Side-chain changes in a nanobody against a DUF3883 domain-containing protein

Target, a DUF3883 domain-containing protein (possibly just one domain of it): MIESKAIEFVAKYYQNLGYSVIDRQKDNVGYDLLVENSIEKLHIEVKGTSGPDRRFFLSRNERRKSEEIPEWRLALVSSALSKPRMKIYTASEMERAFSFDAKCWECTENNQDTSL

Starting nanobody: QVQLVESGGGLVQAGGSLRLSCAASGNIPKYYMVGWYRQTPGSQRELVATIMEIDGSYAGNTNYVDSVKGRFTISGDNAKNTVYLQMSSLKPEDTAVYYCNLKSVDLETMTASDYWGQGTQVTVSS

Here is the predicted structure of the unmutated complex.
Amino acid sequence: MIESKAIEFVAKYYQNLGYSVIDRQKDNVGYDLLVENSIEKLHIEVKGTSGPDRRFFLSRNERRKSEEIPEWRLALVSSALSKPRMKIYTASEMERAFSFDAKCWECTENNQDTSL
Amino acid sequence: QVQLVESGGGLVQAGGSLRLSCAASGNIPKYYMVGWYRQTPGSQRELVATIMEIDGSYAGNTNYVDSVKGRFTISGDNAKNTVYLQMSSLKPEDTAVYYCNLKSVDLETMTASDYWGQGTQVTVSS
Repeated sequence: MIESKAIEFVAKYYQNLGYSVIDRQKDNVGYDLLVENSIEKLHIEVKGTSGPDRRFFLSRNERRKSEEIPEWRLALVSSALSKPRMKIYTASEMERAFSFDAKCWECTENNQDTSL
Repeated sequence: QVQLVESGGGLVQAGGSLRLSCAASGNIPKYYMVGWYRQTPGSQRELVATIMEIDGSYAGNTNYVDSVKGRFTISGDNAKNTVYLQMSSLKPEDTAVYYCNLKSVDLETMTASDYWGQGTQVTVSS
């Protein structure tokens, strides 16, 4: 709900600035929007909050894409349902601006080979 | 309403430098992108460089067409409501009318505005 509103907001923002916008949310590519004009092509990951706090969760795939793709951007929409504010970060700006705290583990059973 | 006035064009020899200015006046929006475009006779306007104002910052929000990277620098001075295009190592191929464009978005209404300056001629002689 908040995330979909934030994505719509960012998409309209870029459309109004003359970018073409393609929704990539269902393509499992590690970002939400592809935005493009004649001189740049950006991969936008959108995060939204209901309040003014700038806190969000970033998946492993999303963080990996931020490290791999120079055109990756975070668009953070705070107060998304009231008076929205937006900031856009490059990956390096995001790494400087936020503290990262790991919240989950992927658990995989080890291969056991007890055969003779 | 926003009005844009370009200045700083003129005749310069190849290898020279010029600084274009785009002075904005009127009710300037909070969220906007300034683009410098250029046009030669018989062609469409080409986007050359952009700078975005997001939440009071221009940092990390500039971009350039490949043919001018390393030679042109776009910058802003919010105190003067002015955006600059510093052009260095100019080539005859850079000869064009240069236009300033301001696109803005009102984030509460998602209403867009689009403003253009009158253009300034840049002529680079060989």

The site centered on a target helix carrying Phe9, Lys12, Tyr13, Asn16 and Leu17, with Tyr19 just beyond it. Nearby lay a strand running from Arg85 to Tyr89 and a patch formed by Ile39 and Glu40. In the starting design, the nanobody's CDR3 lay along the helix, CDR2 reached the strand, and framework residues covered Ile39.

All structures and binding outcomes here were computed, and none was measured in an assay. Numbering runs sequentially along each chain and follows no antibody scheme. Mutations are always in the binder, and each trial was built on and compared with the reference, meaning the best design up to that point.

1. Val105Leu/Leu107Val/Ala112Lys changed CDR3, where Val105 had packed against target Tyr13, Asn16 and Leu17, Leu107 against target Phe9 and Tyr13, and Ala112 against target Asn16. The combination likely disfavored complex formation by a wide margin, and it was dropped. The variant could not be placed reliably on the target. Resizing side chains in both directions may have spoiled the loop's fit along the helix, but no single mutation could be blamed.

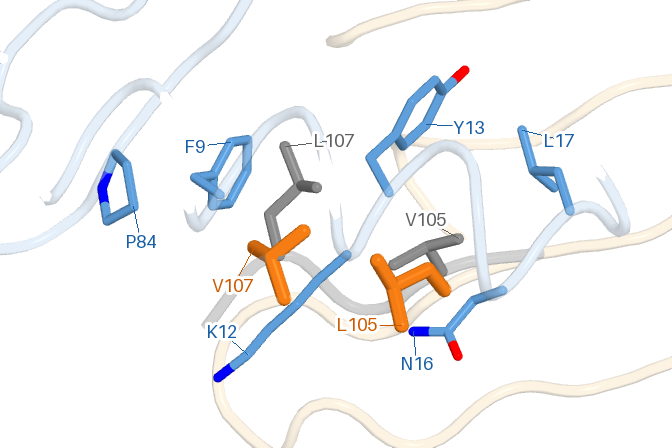
Val105Leu and Leu107Val near target Phe9, Tyr13, Asn16 and Leu17, with old side chains in gray, new ones in orange and target residues in blue. Each close-up shows one of several predicted models, with close polar atoms joined by dashes; the description keeps to bonds found in a majority of the models.

2. Lys30Glu/Tyr31Trp/Lys103Ser altered CDR1 and CDR3. Lys30 had sat near the like charge of target Arg85, Tyr31 had grazed target Tyr13, Arg85 and Met86, and Lys103 had rested on target Leu17. Versus the reference, this variant was probably a much weaker binder, and it was set aside. No dependable binding geometry emerged. Putting an acid near target Arg85 looks sensible on paper, but any benefit could have been swamped by the bulkier tryptophan or the loss of the long Lys103 side chain.

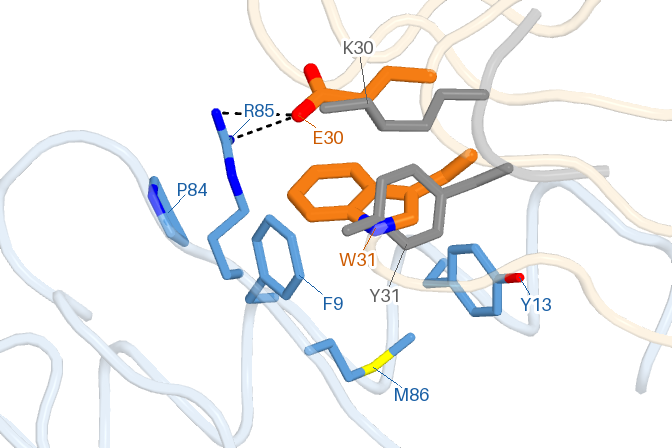
Tyr31Trp and Lys30Glu with target Tyr13, Pro84, Arg85 and Met86.

3. Lys30Trp/Ala59Arg/Glu108Trp touched all three CDRs. Lys30 had been close to target Arg85, Ala59 had just reached target Glu93, and Glu108 had leaned on target Lys83. The resulting binder was a weaker predicted hit than the reference and was not kept. Trp30 packed on target Arg85 and Trp108 on target Lys83 and Pro84, while Arg59 formed no salt bridge with target Glu93. Elsewhere, binder Met110 lost its backbone hydrogen bond with target Asn16, and binder Asn63 came off target Ile39. The large side chains may have bought peripheral contacts by unseating more useful ones.

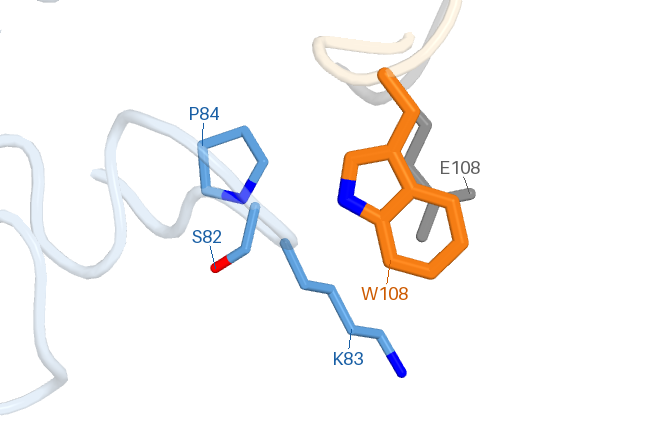
Glu108Trp beside target Ser82, Lys83 and Pro84.

4. Lys103Leu replaced the CDR3 lysine lying against target Leu17. Its predicted effect on binding, judged against the reference, was a large reduction, so the lysine stayed. The variant had no well-defined position on the target. Leucine might seem the natural partner for another leucine, but lysine offers a long, unbranched nonpolar stem with a tip that can remain in water. That reach or its charge probably mattered, which would also fit the result of trial 2, where serine occupied this position.

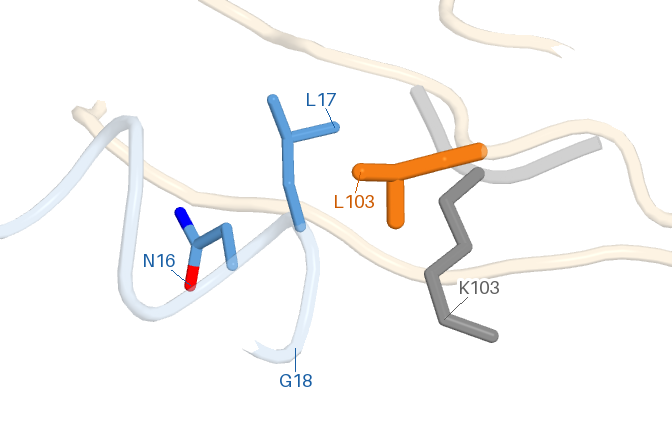
Lys103Leu, laid onto the earlier design's pose, with target Asn16, Leu17 and Gly18.

5. Met33Leu changed a CDR1 residue that had packed on target Leu17 and Tyr19. Carrying it, the binder was expected to interact more strongly than the reference did, and this variant became the new reference. Leu33 kept the same partners, and binder Lys30 no longer sat close to target Arg85. Leucine is about as large as methionine but less flexible, so it may have filled this hydrophobic spot with less freedom to lose. Relief of the charge repulsion could also have helped.

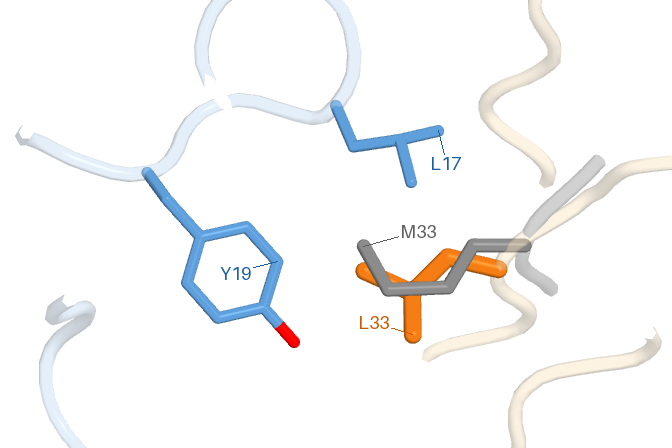
Met33Leu against target Leu17 and Tyr19.

6. Met110Leu made the same swap in CDR3, where Met110 had lain across target Phe9, Lys12 and Tyr13 and shared a backbone hydrogen bond with target Asn16. For predicted binding it was harmful, and methionine was retained. Leu110 preserved the hydrogen bond and the packing on target Phe9 and Lys12, but lost target Tyr13. Here methionine's extra length and flexibility were probably needed to span the helix surface.

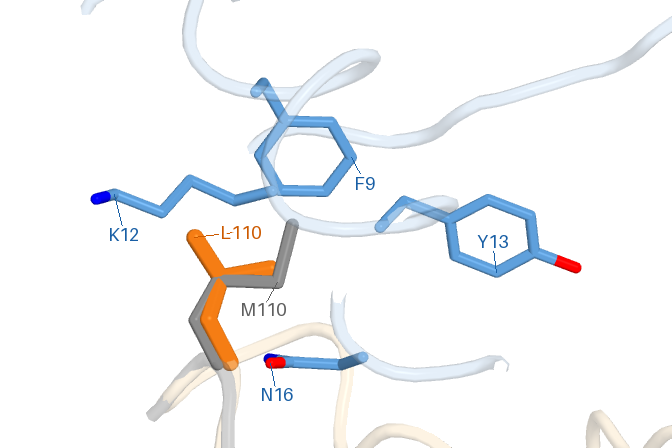
Met110Leu with target Phe9, Lys12, Tyr13 and Asn16.

7. Glu53Asn/Ile54Gln/Ala59Tyr reworked CDR2. Glu53 had made no consistent target contact, Ile54 had packed on target Ile88, and Ala59 had only brushed target Glu93. The set likely favored complex formation, and all three mutations were carried forward. Gln54 still packed on target Ile88 and added a hydrogen bond to its backbone, Tyr59 packed on and hydrogen-bonded to target Lys87, and Asn53 remained out of steady contact. Binder Gly60 also gained a backbone hydrogen bond with target Glu93, and binder Lys103 reached target Gly18. Fuller engagement of the strand is a plausible explanation, though the individual contributions were not separated.

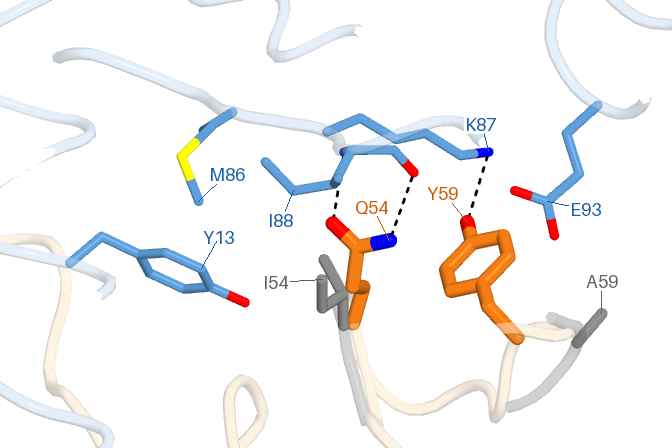
Ile54Gln and Ala59Tyr near target Met86, Lys87, Ile88 and Glu93.

8. Leu33Ile put an isomer in place of the leucine on target Leu17 and Tyr19. Versus the reference, this variant was probably the weaker binder, so leucine remained. Ile33 touched the same residues, but its neighbors shifted. Binder Tyr31 traded its packing on target Tyr13 for a hydrogen bond to the backbone of target Met86, binder Thr50 left target Ile39, and binder Lys103 left target Gly18. Isoleucine branches closer to the backbone than leucine does, which may have changed how the surrounding surface settled.

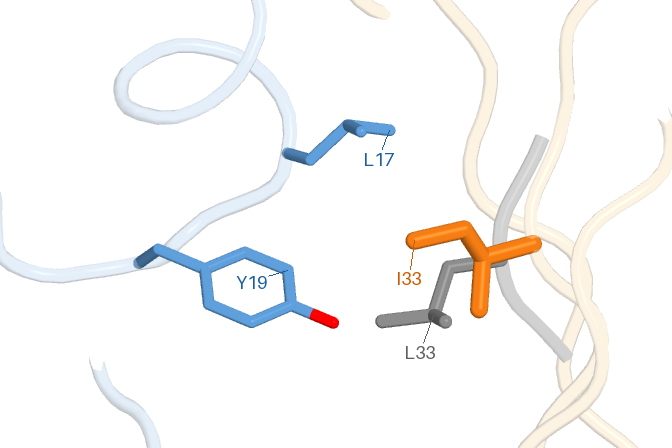
Leu33Ile against target Leu17 and Tyr19.

9. Met52His/Glu108Asp changed a CDR2 methionine in only light contact with target Tyr13, Tyr14, Leu17 and Tyr19, and a CDR3 glutamate that by then had no steady partner. This binder was a stronger predicted hit and took over as the reference. His52 packed on and hydrogen-bonded to target Tyr19, and Asp108 formed a salt bridge with target Arg85. These gains apparently outweighed binder Tyr59 losing target Lys87 and binder Gly60 losing its bond with target Glu93. A polar ring suits a cluster of tyrosines, and an acid suits an arginine, so either mutation could have been responsible.

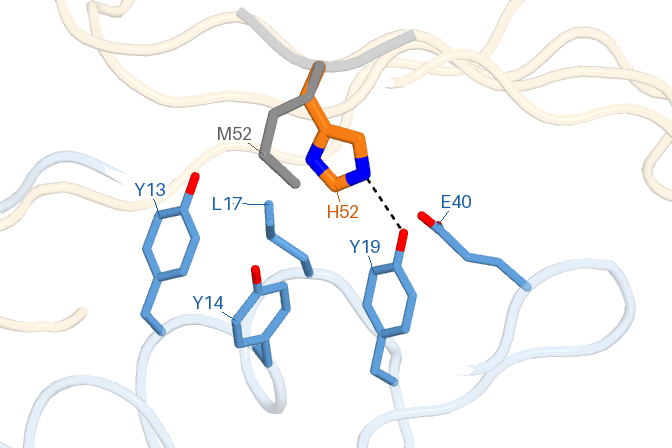
Met52His among target Tyr13, Tyr14, Leu17, Tyr19 and Glu40.

10. Tyr59Glu/Val105Pro replaced a tyrosine that was skimming target Ile88 and Glu93 and the valine seated on target Tyr13, Asn16 and Leu17. The computed effect on binding was a reduction, and the reference stood. Glu59 brought its negative charge close to target Glu93, while Pro105 kept the valine's partners. Repulsion is the most visible explanation, although proline also restricts the backbone and could have strained CDR3.

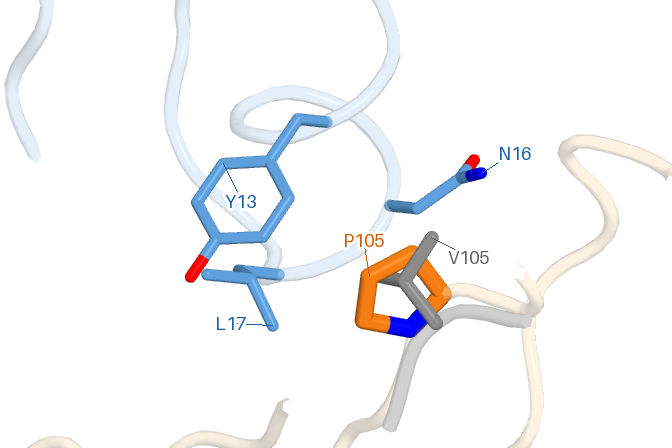
Val105Pro with target Tyr13, Asn16 and Leu17.

11. Tyr31Arg/Ser104Thr changed the CDR1 tyrosine resting on target Tyr13 and a CDR3 serine at the fringe of target Asn16 and Leu17. Carrying both, the binder formed a modelled interaction that roughly matched that of the reference, and neither was adopted. Arg31 packed on target Tyr13 and Met86 and hydrogen-bonded to the latter's backbone, Thr104 stayed marginal, and binder Asp55 gained a salt bridge with target Lys87. However, binder Leu33 lost its packing on target Leu17, binder His52 its packing on target Tyr19, and binder Asn61 its hydrogen bond to target Arg73. Gains and losses seem to have cancelled.

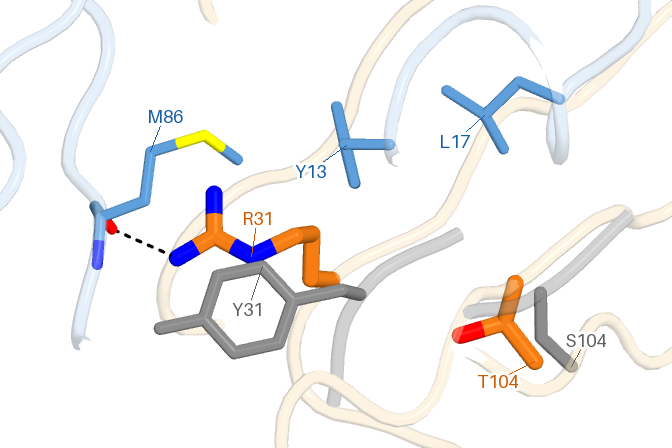
Tyr31Arg and Ser104Thr with target Tyr13, Leu17 and Met86.

12. Leu107Ile altered the CDR3 residue covering target Phe9 and Tyr13. For predicted binding it was essentially inconsequential, and the reference did not change. Ile107 held on to target Tyr13 but exchanged Phe9 for Arg85, while binder Tyr31 picked up packing on target Met86. This position appeared more tolerant of a shifted branch point than position 33.

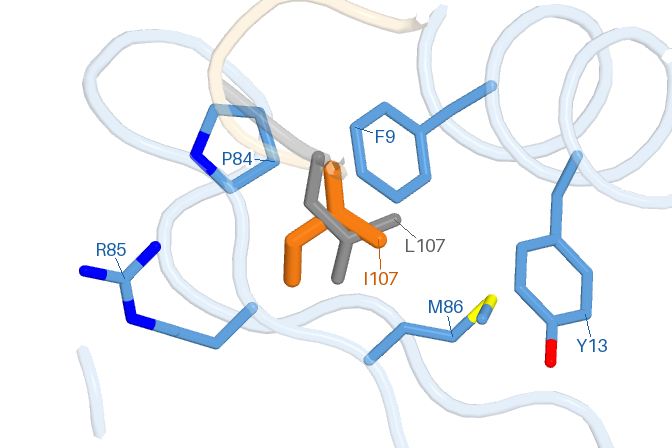
Leu107Ile near target Phe9, Tyr13 and Arg85.

13. Gln54Val/Tyr59Met/Leu107Ile combined that swap with CDR2 changes. Gln54 had packed on target Lys87 and Ile88 and hydrogen-bonded to the Ile88 backbone, Tyr59 had hardly met target Ile88 and Glu93, and Leu107 had covered target Phe9 and Tyr13. Together the mutations likely favored complex formation, giving a new reference. Val54 kept the packing without the hydrogen bond, Met59 settled on target Ile88 and Tyr89, and Ile107 kept the leucine's partners. Binder His52 moved its packing and hydrogen bond from target Tyr19 to Tyr13, binder Tyr31 gained packing on target Met86, and binder Asn61 lost its bond to target Arg73. Since Leu107Ile alone had made little difference, the gain probably involved the CDR2 pair, perhaps through better nonpolar coverage of the strand.

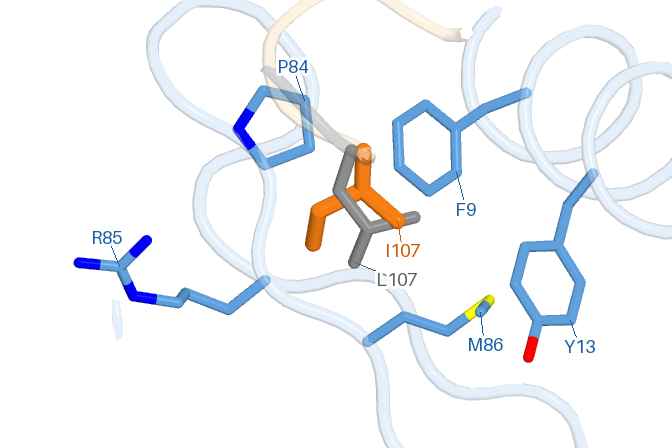
Leu107Ile with target Phe9, Tyr13, Arg85 and Met86.

14. Tyr31Leu/Thr50Phe/Val54Met changed CDR1 and CDR2. Tyr31 had packed on target Tyr13 and Met86 and hydrogen-bonded to the Met86 backbone, Thr50 had touched target Ile39, and Val54 had rested on target Lys87 and Ile88. Versus the reference, the variant was probably a far weaker binder, and it was discarded. Leu31 kept only target Tyr13, whereas Phe50 extended to target Glu40 and Met54 to target Tyr13. Binder Ile107 gained target Arg85, but binder His52 lost target Tyr14, binder Met59 lost target Tyr89, and the salt bridge from binder Asp55 to target Lys87 broke. Extra bulk in CDR2 and the missing tyrosine hydroxyl may both have loosened the hold on the strand.

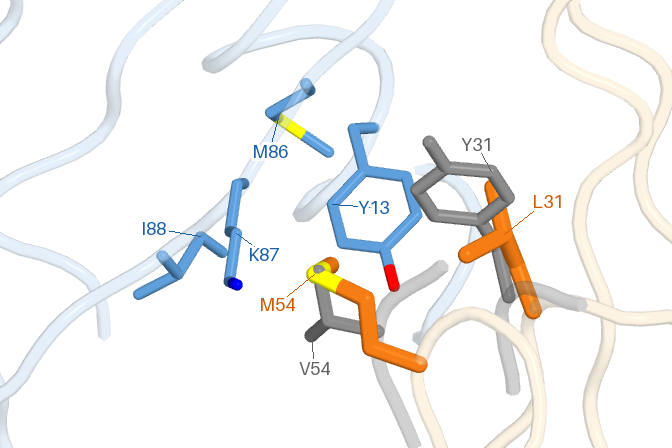
Val54Met and Tyr31Leu with target Tyr13, Met86, Lys87 and Ile88.

15. Leu33Tyr placed an aromatic ring where leucine had packed on target Leu17 and Tyr19. This binder was a much weaker predicted hit than the reference, and leucine was kept. Tyr33 had the same partners, but binder His52 left target Tyr13 and Tyr14, packing on target Tyr19 and hydrogen-bonding to it and to Glu40 instead. The ring was probably too large for the spot. The histidine's move alone does not explain so large a drop, since it had also faced target Tyr19 in trial 9.

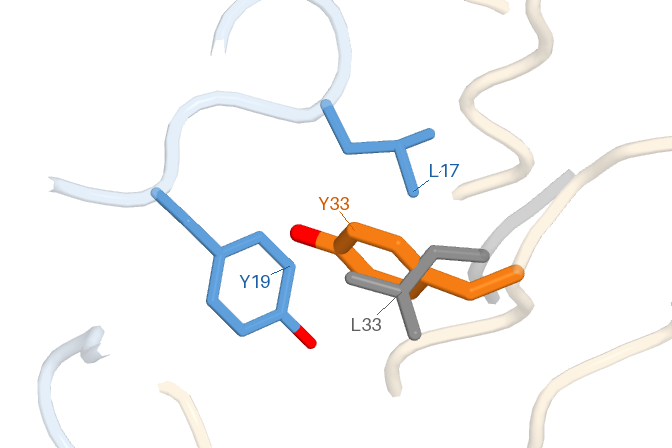
Leu33Tyr against target Leu17 and Tyr19.

The best design overall came from trial 13. It carried Met33Leu/Met52His/Glu53Asn/Ile54Val/Ala59Met/Leu107Ile/Glu108Asp relative to the start and was predicted to bind far better, with a confidently modelled interface.

Final nanobody: QVQLVESGGGLVQAGGSLRLSCAASGNIPKYYLVGWYRQTPGSQRELVATIHNVDGSYMGNTNYVDSVKGRFTISGDNAKNTVYLQMSSLKPEDTAVYYCNLKSVDIDTMTASDYWGQGTQVTVSS

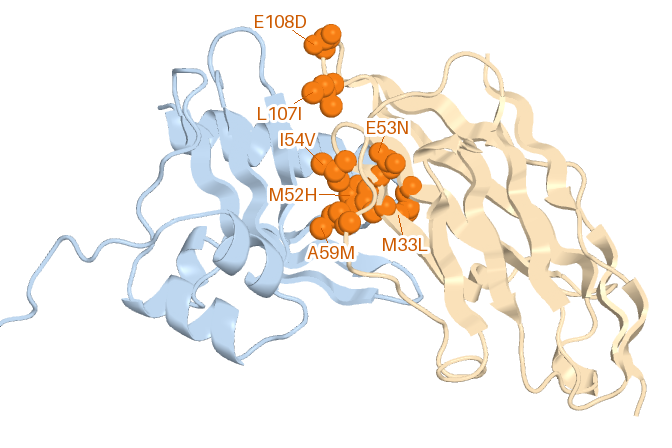
The whole final complex, with the target in pale blue, the binder in pale orange and side chains that differ from the start as orange spheres.

Against this target, the predictions favor closely fitted, mostly nonpolar cover for the helix. That means binder Val105 on target Tyr13, Asn16 and Leu17, leucine or isoleucine at binder 107 over target Phe9 and Tyr13, and the long Met110 spanning target Phe9, Lys12 and Tyr13. Target Leu17 was best served by leucine at binder 33 and lysine at binder 103, both supported by single mutations.

The other preferences rest on combined mutations or on contacts in the final model, so they are less certain. They include a polar ring at binder 52 among the target tyrosines, and a side chain at binder 31 that can both pack and hydrogen-bond to the backbone of target Met86. Along the strand, the models favor nonpolar Val54 and Met59 on target Ile88, with binder Asp55 pairing with target Lys87. Binder Leu47, Thr50, Asn63 and Val65 covered target Ile39, with Asn63 also hydrogen-bonding to target Glu40. The salt bridge from binder Asp108 was not among the final contacts, so it should not be relied on.

The predictions argue against isoleucine or tyrosine at binder 33, leucine at 103 or 110, and, more tentatively, an acid beside target Glu93 or large aromatics added at the rim. They favor side chains that fit while leaving their neighbors' useful contacts in place.